Client: The target is 5-formyltetrahydrofolate cyclo-ligase: MSSSQRTLGSAKQLLRKELKEKLRQMSHQDKAEQSKIITTKLFSMDIYKQSKSISLYLNMPTEVFTSDILADIFKSNKVCYIPRYIGKDMDMVYLKDQDDYDKLPVTSWNIKQPNDDEKRESSLNGNGLDLVIVPGLGFTKSGFRLGRGKGYYDQYFHKYENVFLKKPTTIGLAYTCQIKESLPIDDFDVQLDYVLYP

The starting antibody Fv is: VH: QVQLVQSGAEVKKPGASVKVSCKGSGYDFDDFDIHWVRQAPGQRLEWIGEIDPDFGSTKYNQKFKGRVTLTVDISASTAYMELSSLRSEDTAVYYCARENTVQFEISLDIWGQGTLVTVSS VL: DVVMTQSPLSLPVTPGEPASISCRSSQSLVYLLGVNRFNWYLQKPGQSPQLLIYGASNRFSGVPDRFSGSGSGTDFTLKISRVEAEDVGVYYCMQALSFPFTFGQGTKVEIK

Consultant: Every structure and effect here is predicted, and nothing rests on measured binding.

Client: Numbering sequentially along each chain, with target residues unprefixed, heavy-chain H:S57 grazes S108 and W109, and light-chain L:F99 rests on G87 and K88. Which way, if any, would H:S57Y and L:F99K move binding?

Consultant: Sharply downward, by prediction, with no reliable pose. Lysine beside K88 may be repelled, or tyrosine may crowd W109. The starting Fv remains the working design.

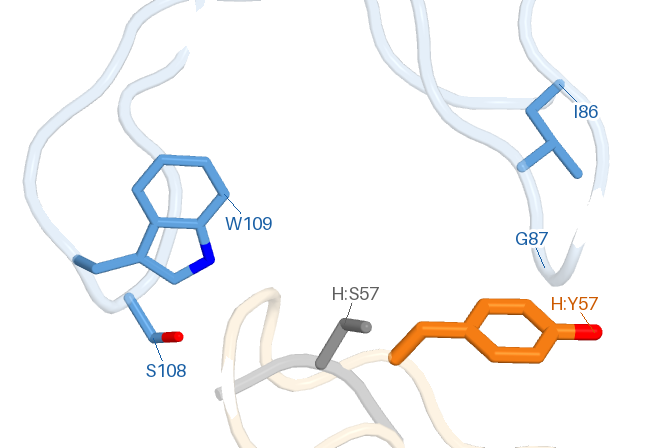
H:S57Y near S108 and W109, with the old side chain gray, the new orange and target residues blue. Each close-up shows one of several predicted models, with close polar atoms joined by dashes; some don't hold up in repeat predictions, and the text doesn't count them.

Client: H:F32 contacts Q13, H:F55 covers M60 and W109, H:E99 salt-bridges K88, and L:S61 skims M1 and R6. Do H:F32S, H:F55T, H:E99W and L:S61E affect binding at all?

Consultant: Yes, they greatly weaken predicted binding. No convincing complex forms, plausibly because two aromatic contacts and a charge pair disappear together.

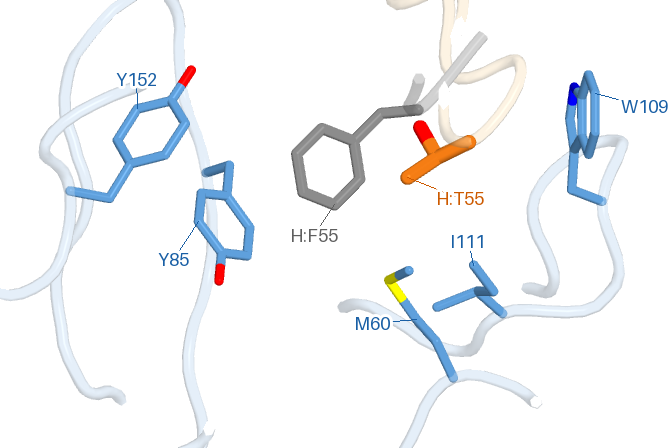
H:F55T beside M60, W109 and I111.

Client: Give me a call on H:F55L, H:V102W and L:Y31N: keep, cut or indifferent? H:F55 meets M60 and W109, H:V102 touches M1, and L:Y31 hydrogen-bonds Q155.

Consultant: Indifferent; modelled binding is flat, so none carries forward. In a shifted pose, leucine retains only M60, tryptophan touches M1, and asparagine bonds to D89. Gains and losses may cancel.

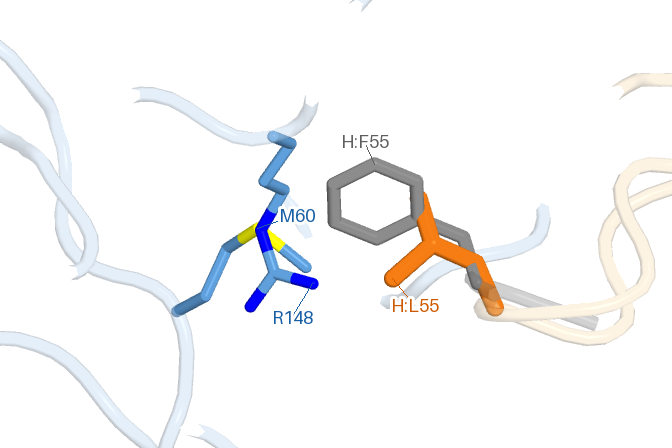
H:F55L near M60 and R148, with the old binder overlaid on the new pose.

Client: H:E50 and H:E99 pair with K88, and H:D52 with K150. Weaker or stronger with H:E50D, H:D52L and H:E99A?

Consultant: Much weaker, as computed, without a dependable pose. Removing two acids and shortening another probably leaves those target lysines poorly compensated.

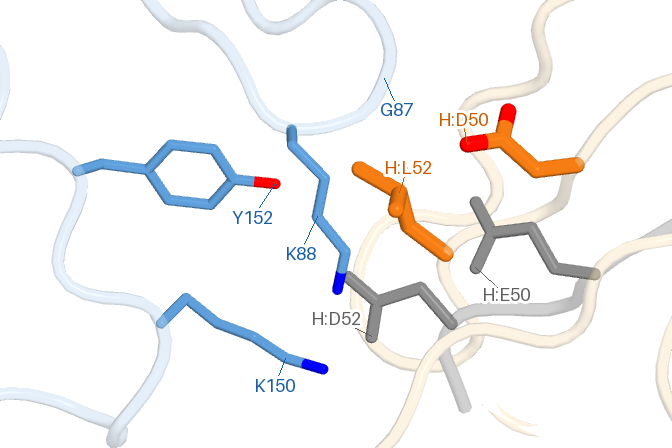
H:D52L and H:E50D near K88 and K150.

Client: H:S57 grazes S108 and W109, H:T101 has no steady partner, and L:F99 contacts G87 and K88. Where would H:S57A, H:T101I and L:F99L move binding?

Consultant: Upward in the predictions, making this the working design. Alanine settles against W109, isoleucine meets K150, and leucine preserves both contacts. Nonpolar groups likely suit the tryptophan ring and lysine's hydrocarbon stem, though no single mutation earns the credit.

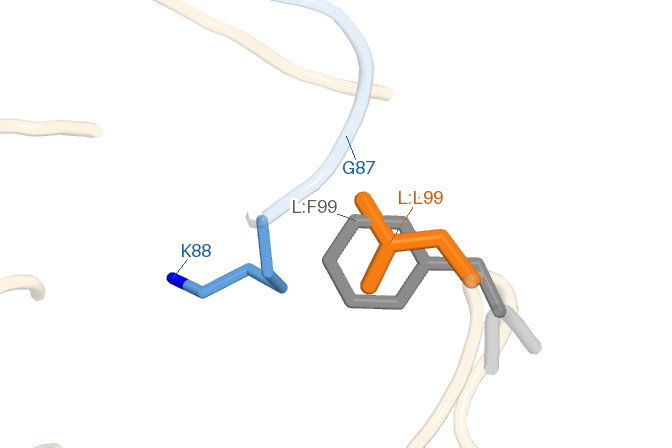
L:F99L beside G87 and K88.

Client: H:E50 and H:D52 pair with K88 and K150 respectively; H:N100 brushes M1, and L:R37 brushes K88 and Q155. Do H:E50Q, H:D52Q, H:N100W and L:R37S do anything?

Consultant: Yes, expected binding falls steeply, and no pose is trustworthy. Glutamine can hydrogen-bond but lacks the charge these lysines seem to need; tryptophan's bulk could also contribute.

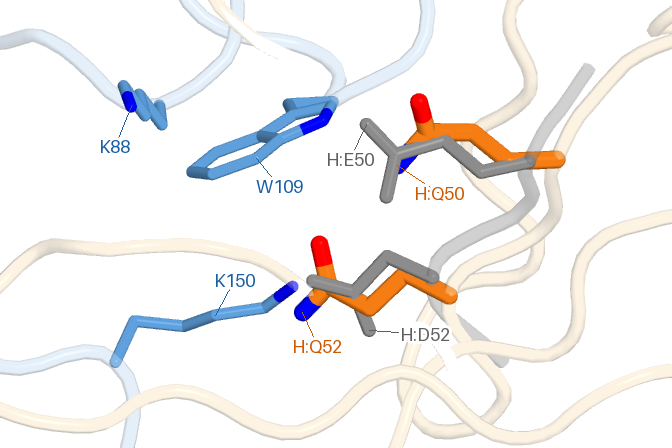
H:D52Q and H:E50Q near K88, W109 and K150.

Client: H:E99 salt-bridges K88, while L:L99 lies against G87 and K88. Keep or cut H:E99R with L:L99F?

Consultant: Cut; predicted binding is far worse, with no credible pose. The starting Fv accommodates that phenylalanine, so suspicion falls on arginine facing the positive K88.

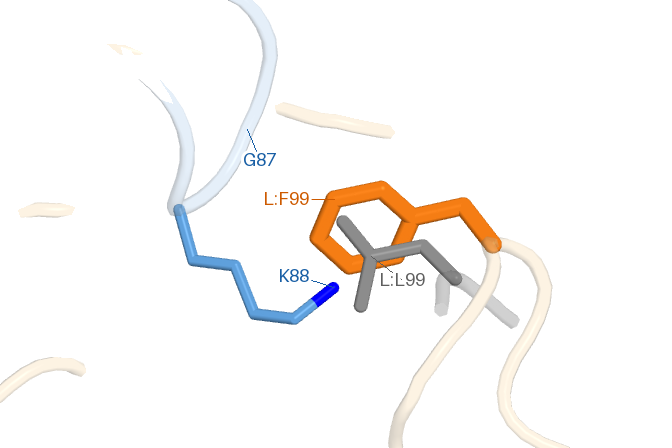
L:L99F beside G87 and K88.

Client: H:D31 pairs with K20, and L:Y31 bonds to Q155. Weaker or stronger with H:D31R and L:Y31N?

Consultant: Far weaker in the model. Arginine lies against the like-charged R16, and asparagine hardly reaches Q155. Since L:Y31N also appears in the neutral third design, charge reversal is the likelier cause.

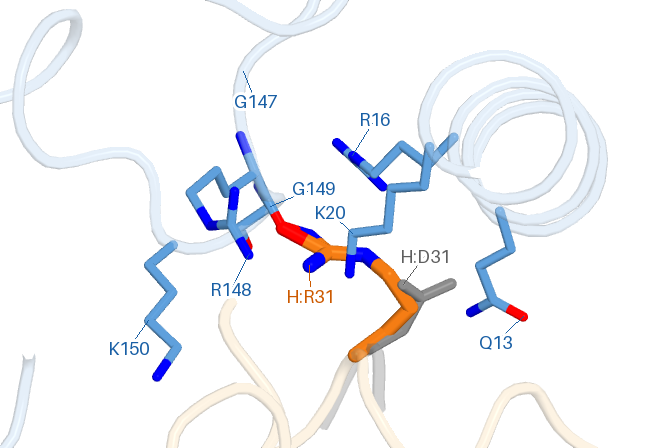
H:D31R among Q13, R16 and K20.

Client: H:F104 spans D154, Q155, H158 and F188, H:I106 contacts K88, and L:Y54 bonds to M1's backbone. Which way would H:F104G, H:I106Y and L:Y54K move binding?

Consultant: Downward, by prediction. Tyrosine still meets K88 and lysine touches M1 without the bond, but glycine only skims F188. Losing the ring's broad packing probably matters most.

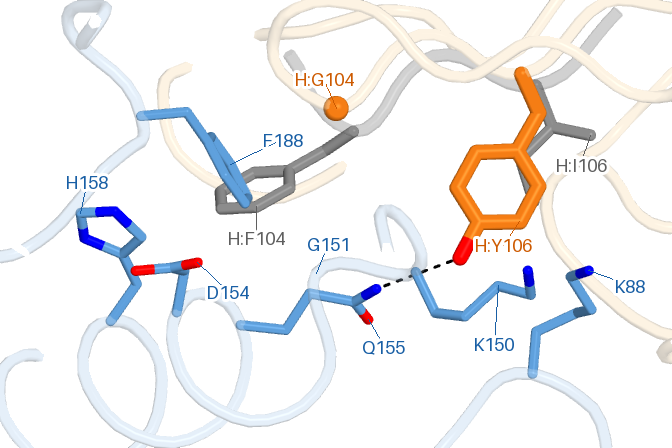
H:F104G and H:I106Y near K88, Q155, H158 and F188.

Client: H:E99 pairs with K88, H:Q103 bonds to Q5 and touches F188, H:F104 covers that same patch, and L:R37 brushes K88 and Q155. Do H:E99V, H:Q103F, H:F104N and L:R37L change anything?

Consultant: Yes, computed binding weakens drastically, leaving no reliable pose. Sacrificing both a salt bridge and the H:F104 ring is a plausible reason.

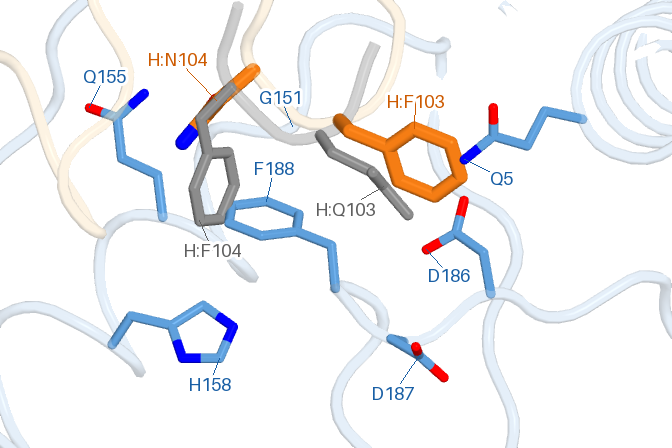
H:F104N and H:Q103F near Q5, H158 and F188.

Client: H:F55 now contacts M60, W109 and R148; H:Q103 still meets Q5 and F188. Your call on H:F55W with H:Q103G?

Consultant: Keep; predicted binding improves, and this becomes the working design. Tryptophan holds those three partners and adds I111, while glycine barely reaches F188. The larger ring may outweigh the lost Q5 bond, or glycine may relax the loop.

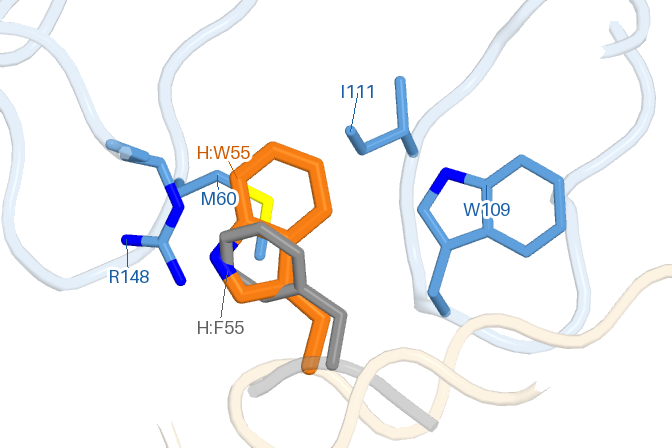
H:F55W among M60, W109, I111 and R148.

Client: From those contacts, consider H:W55F and H:G103K, plus H:T58P and L:L32V. H:T58 grazes S108 and W109; L:L32 touches Q155, H158 and K159. Weaker or stronger?

Consultant: Stronger, as modelled, so all four enter the working design. Lysine lies against F188, phenylalanine retains M60 and R148, proline skims S108, and valine keeps Q155 and K159. Elsewhere, H:A57 gains S108 and L:Y31 bonds to D89. The benefit may come from these small adjustments together.

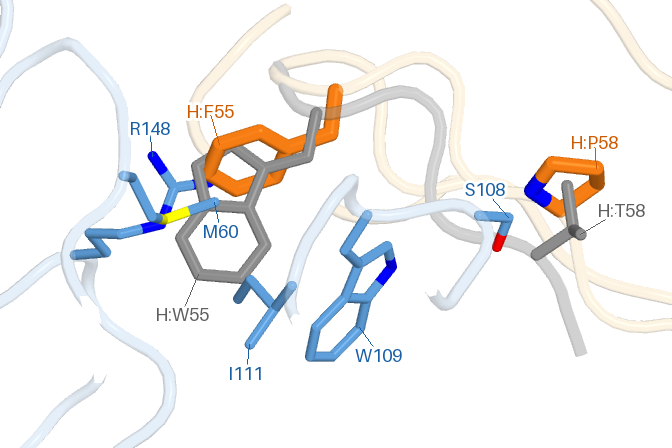
H:W55F and H:T58P near M60, S108, W109 and R148.

Client: H:D54 pairs with K20 and R148, H:A57 contacts S108 and W109, H:K103 meets F188, and L:V32 touches Q155 and K159. Where would H:D54E, H:A57G, H:K103G and L:V32L move binding?

Consultant: Downward, the predictions say. Glutamate keeps both bridges, H:G57 makes a backbone bond to S108, and leucine adds H158. However, both glycines surrender packing and L:Y31 loses D89, which may explain the decline.

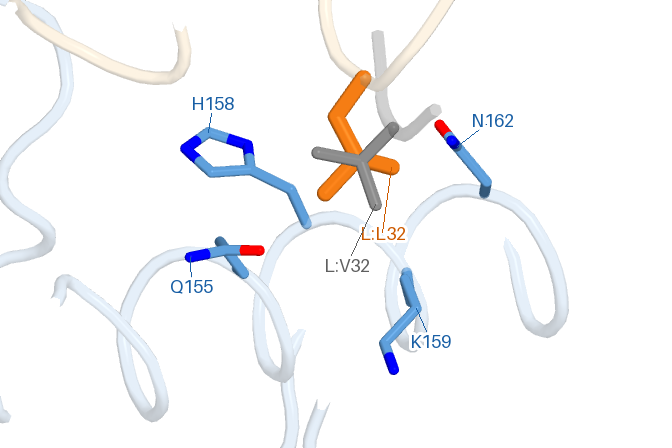
L:V32L beside Q155, H158 and K159.

Client: H:D33 bridges K88 and K150, H:I101 leans on K150, and H:A57 and L:V32 sit as before. Do H:D33N, H:A57S, H:I101V and L:V32L matter at all?

Consultant: Yes, they weaken expected binding. Asparagine manages only a hydrogen bond to K150, serine grazes W109, valine grazes G149, and leucine keeps Q155 and K159. Lost charge and thinner packing probably both contribute.

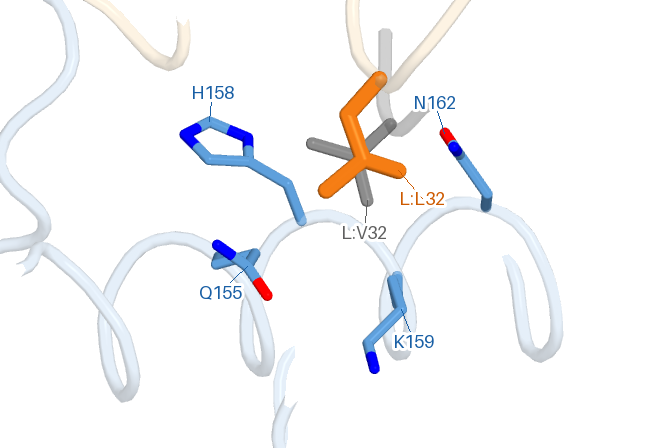
L:V32L near Q155, K159 and N162.

Client: L:Y31 bonds to D89 and Q155, H:D54 bridges K20 and R148, and H:A57 meets S108 and W109. Keep or cut H:D54E, H:A57G and L:Y31G?

Consultant: Cut; computed binding worsens greatly. The bridges survive, but H:G57 scarcely touches its neighbours, L:G31 has no steady contact, and L:L99 and L:F101 slip off K88. Both heavy-chain mutations appear in an earlier, milder decline, which points toward the missing tyrosine.

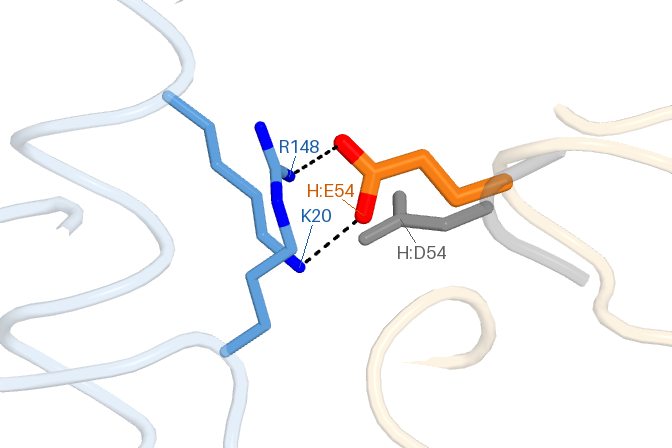
H:D54E beside K20 and R148.

Client: H:D54 has those same bridges, and H:P58 skims S108. Weaker or stronger with H:D54E and H:P58T?

Consultant: Neither; predicted binding is about level, and the working design stands. Glutamate keeps both bridges and threonine skims S108, suggesting that either acid serves and proline is dispensable.

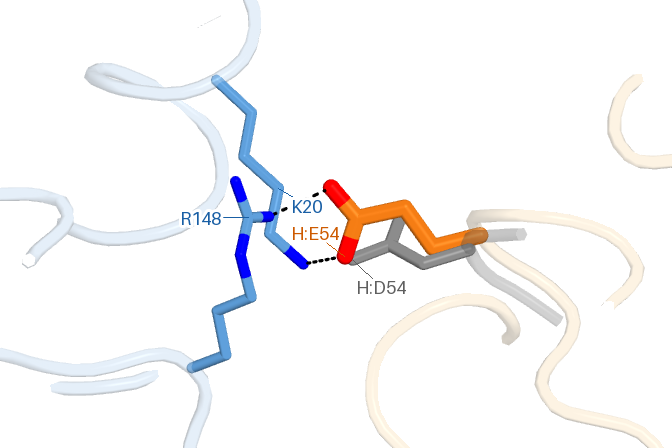
H:D54E with target residues K20 and R148.

Client: Which design is best overall?

Consultant: The twelfth, carrying H:S57A, H:T58P, H:T101I, H:Q103K, L:L32V and L:F99L. It has a confidently modelled interface and far better predicted binding than the start: VH: QVQLVQSGAEVKKPGASVKVSCKGSGYDFDDFDIHWVRQAPGQRLEWIGEIDPDFGAPKYNQKFKGRVTLTVDISASTAYMELSSLRSEDTAVYYCARENIVKFEISLDIWGQGTLVTVSS VL: DVVMTQSPLSLPVTPGEPASISCRSSQSLVYVLGVNRFNWYLQKPGQSPQLLIYGASNRFSGVPDRFSGSGSGTDFTLKISRVEAEDVGVYYCMQALSLPFTFGQGTKVEIK

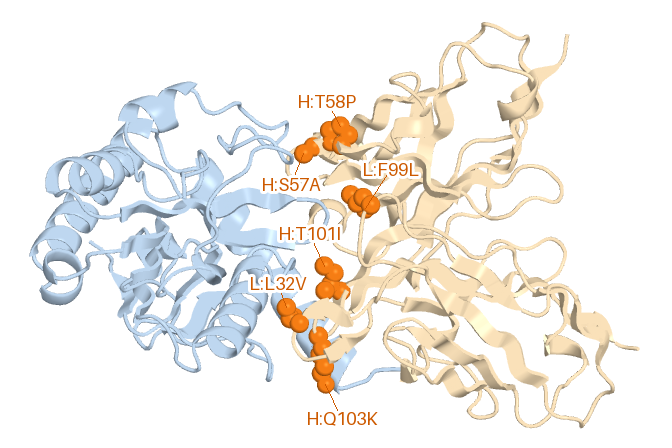
The final complex, with the target pale blue, the binder pale orange and mutated side chains as orange spheres.

Client: What does this target want from a binder?

Consultant: The predictions favor acids facing its positive residues: H:D33, H:E50, H:D52 and H:E99 around K88 and K150, and H:D30, H:D31 and H:D54 toward K20, the last also reaching R148.

They also favor aromatic H:F104 against H158 and F188, L:Y31 bonding to D89 and Q155, and a sizeable hydrophobic residue at H:55 over M60. Alanine at H:57, isoleucine at H:101 and leucine at L:99 add nonpolar packing as a group.

Every design changes several residues, so individual roles remain inferences. With that caution, the predictions argue against neutralizing or reversing the acids, placing positive charges beside K88 or R16, and stripping H:F104 or L:Y31 down to glycine.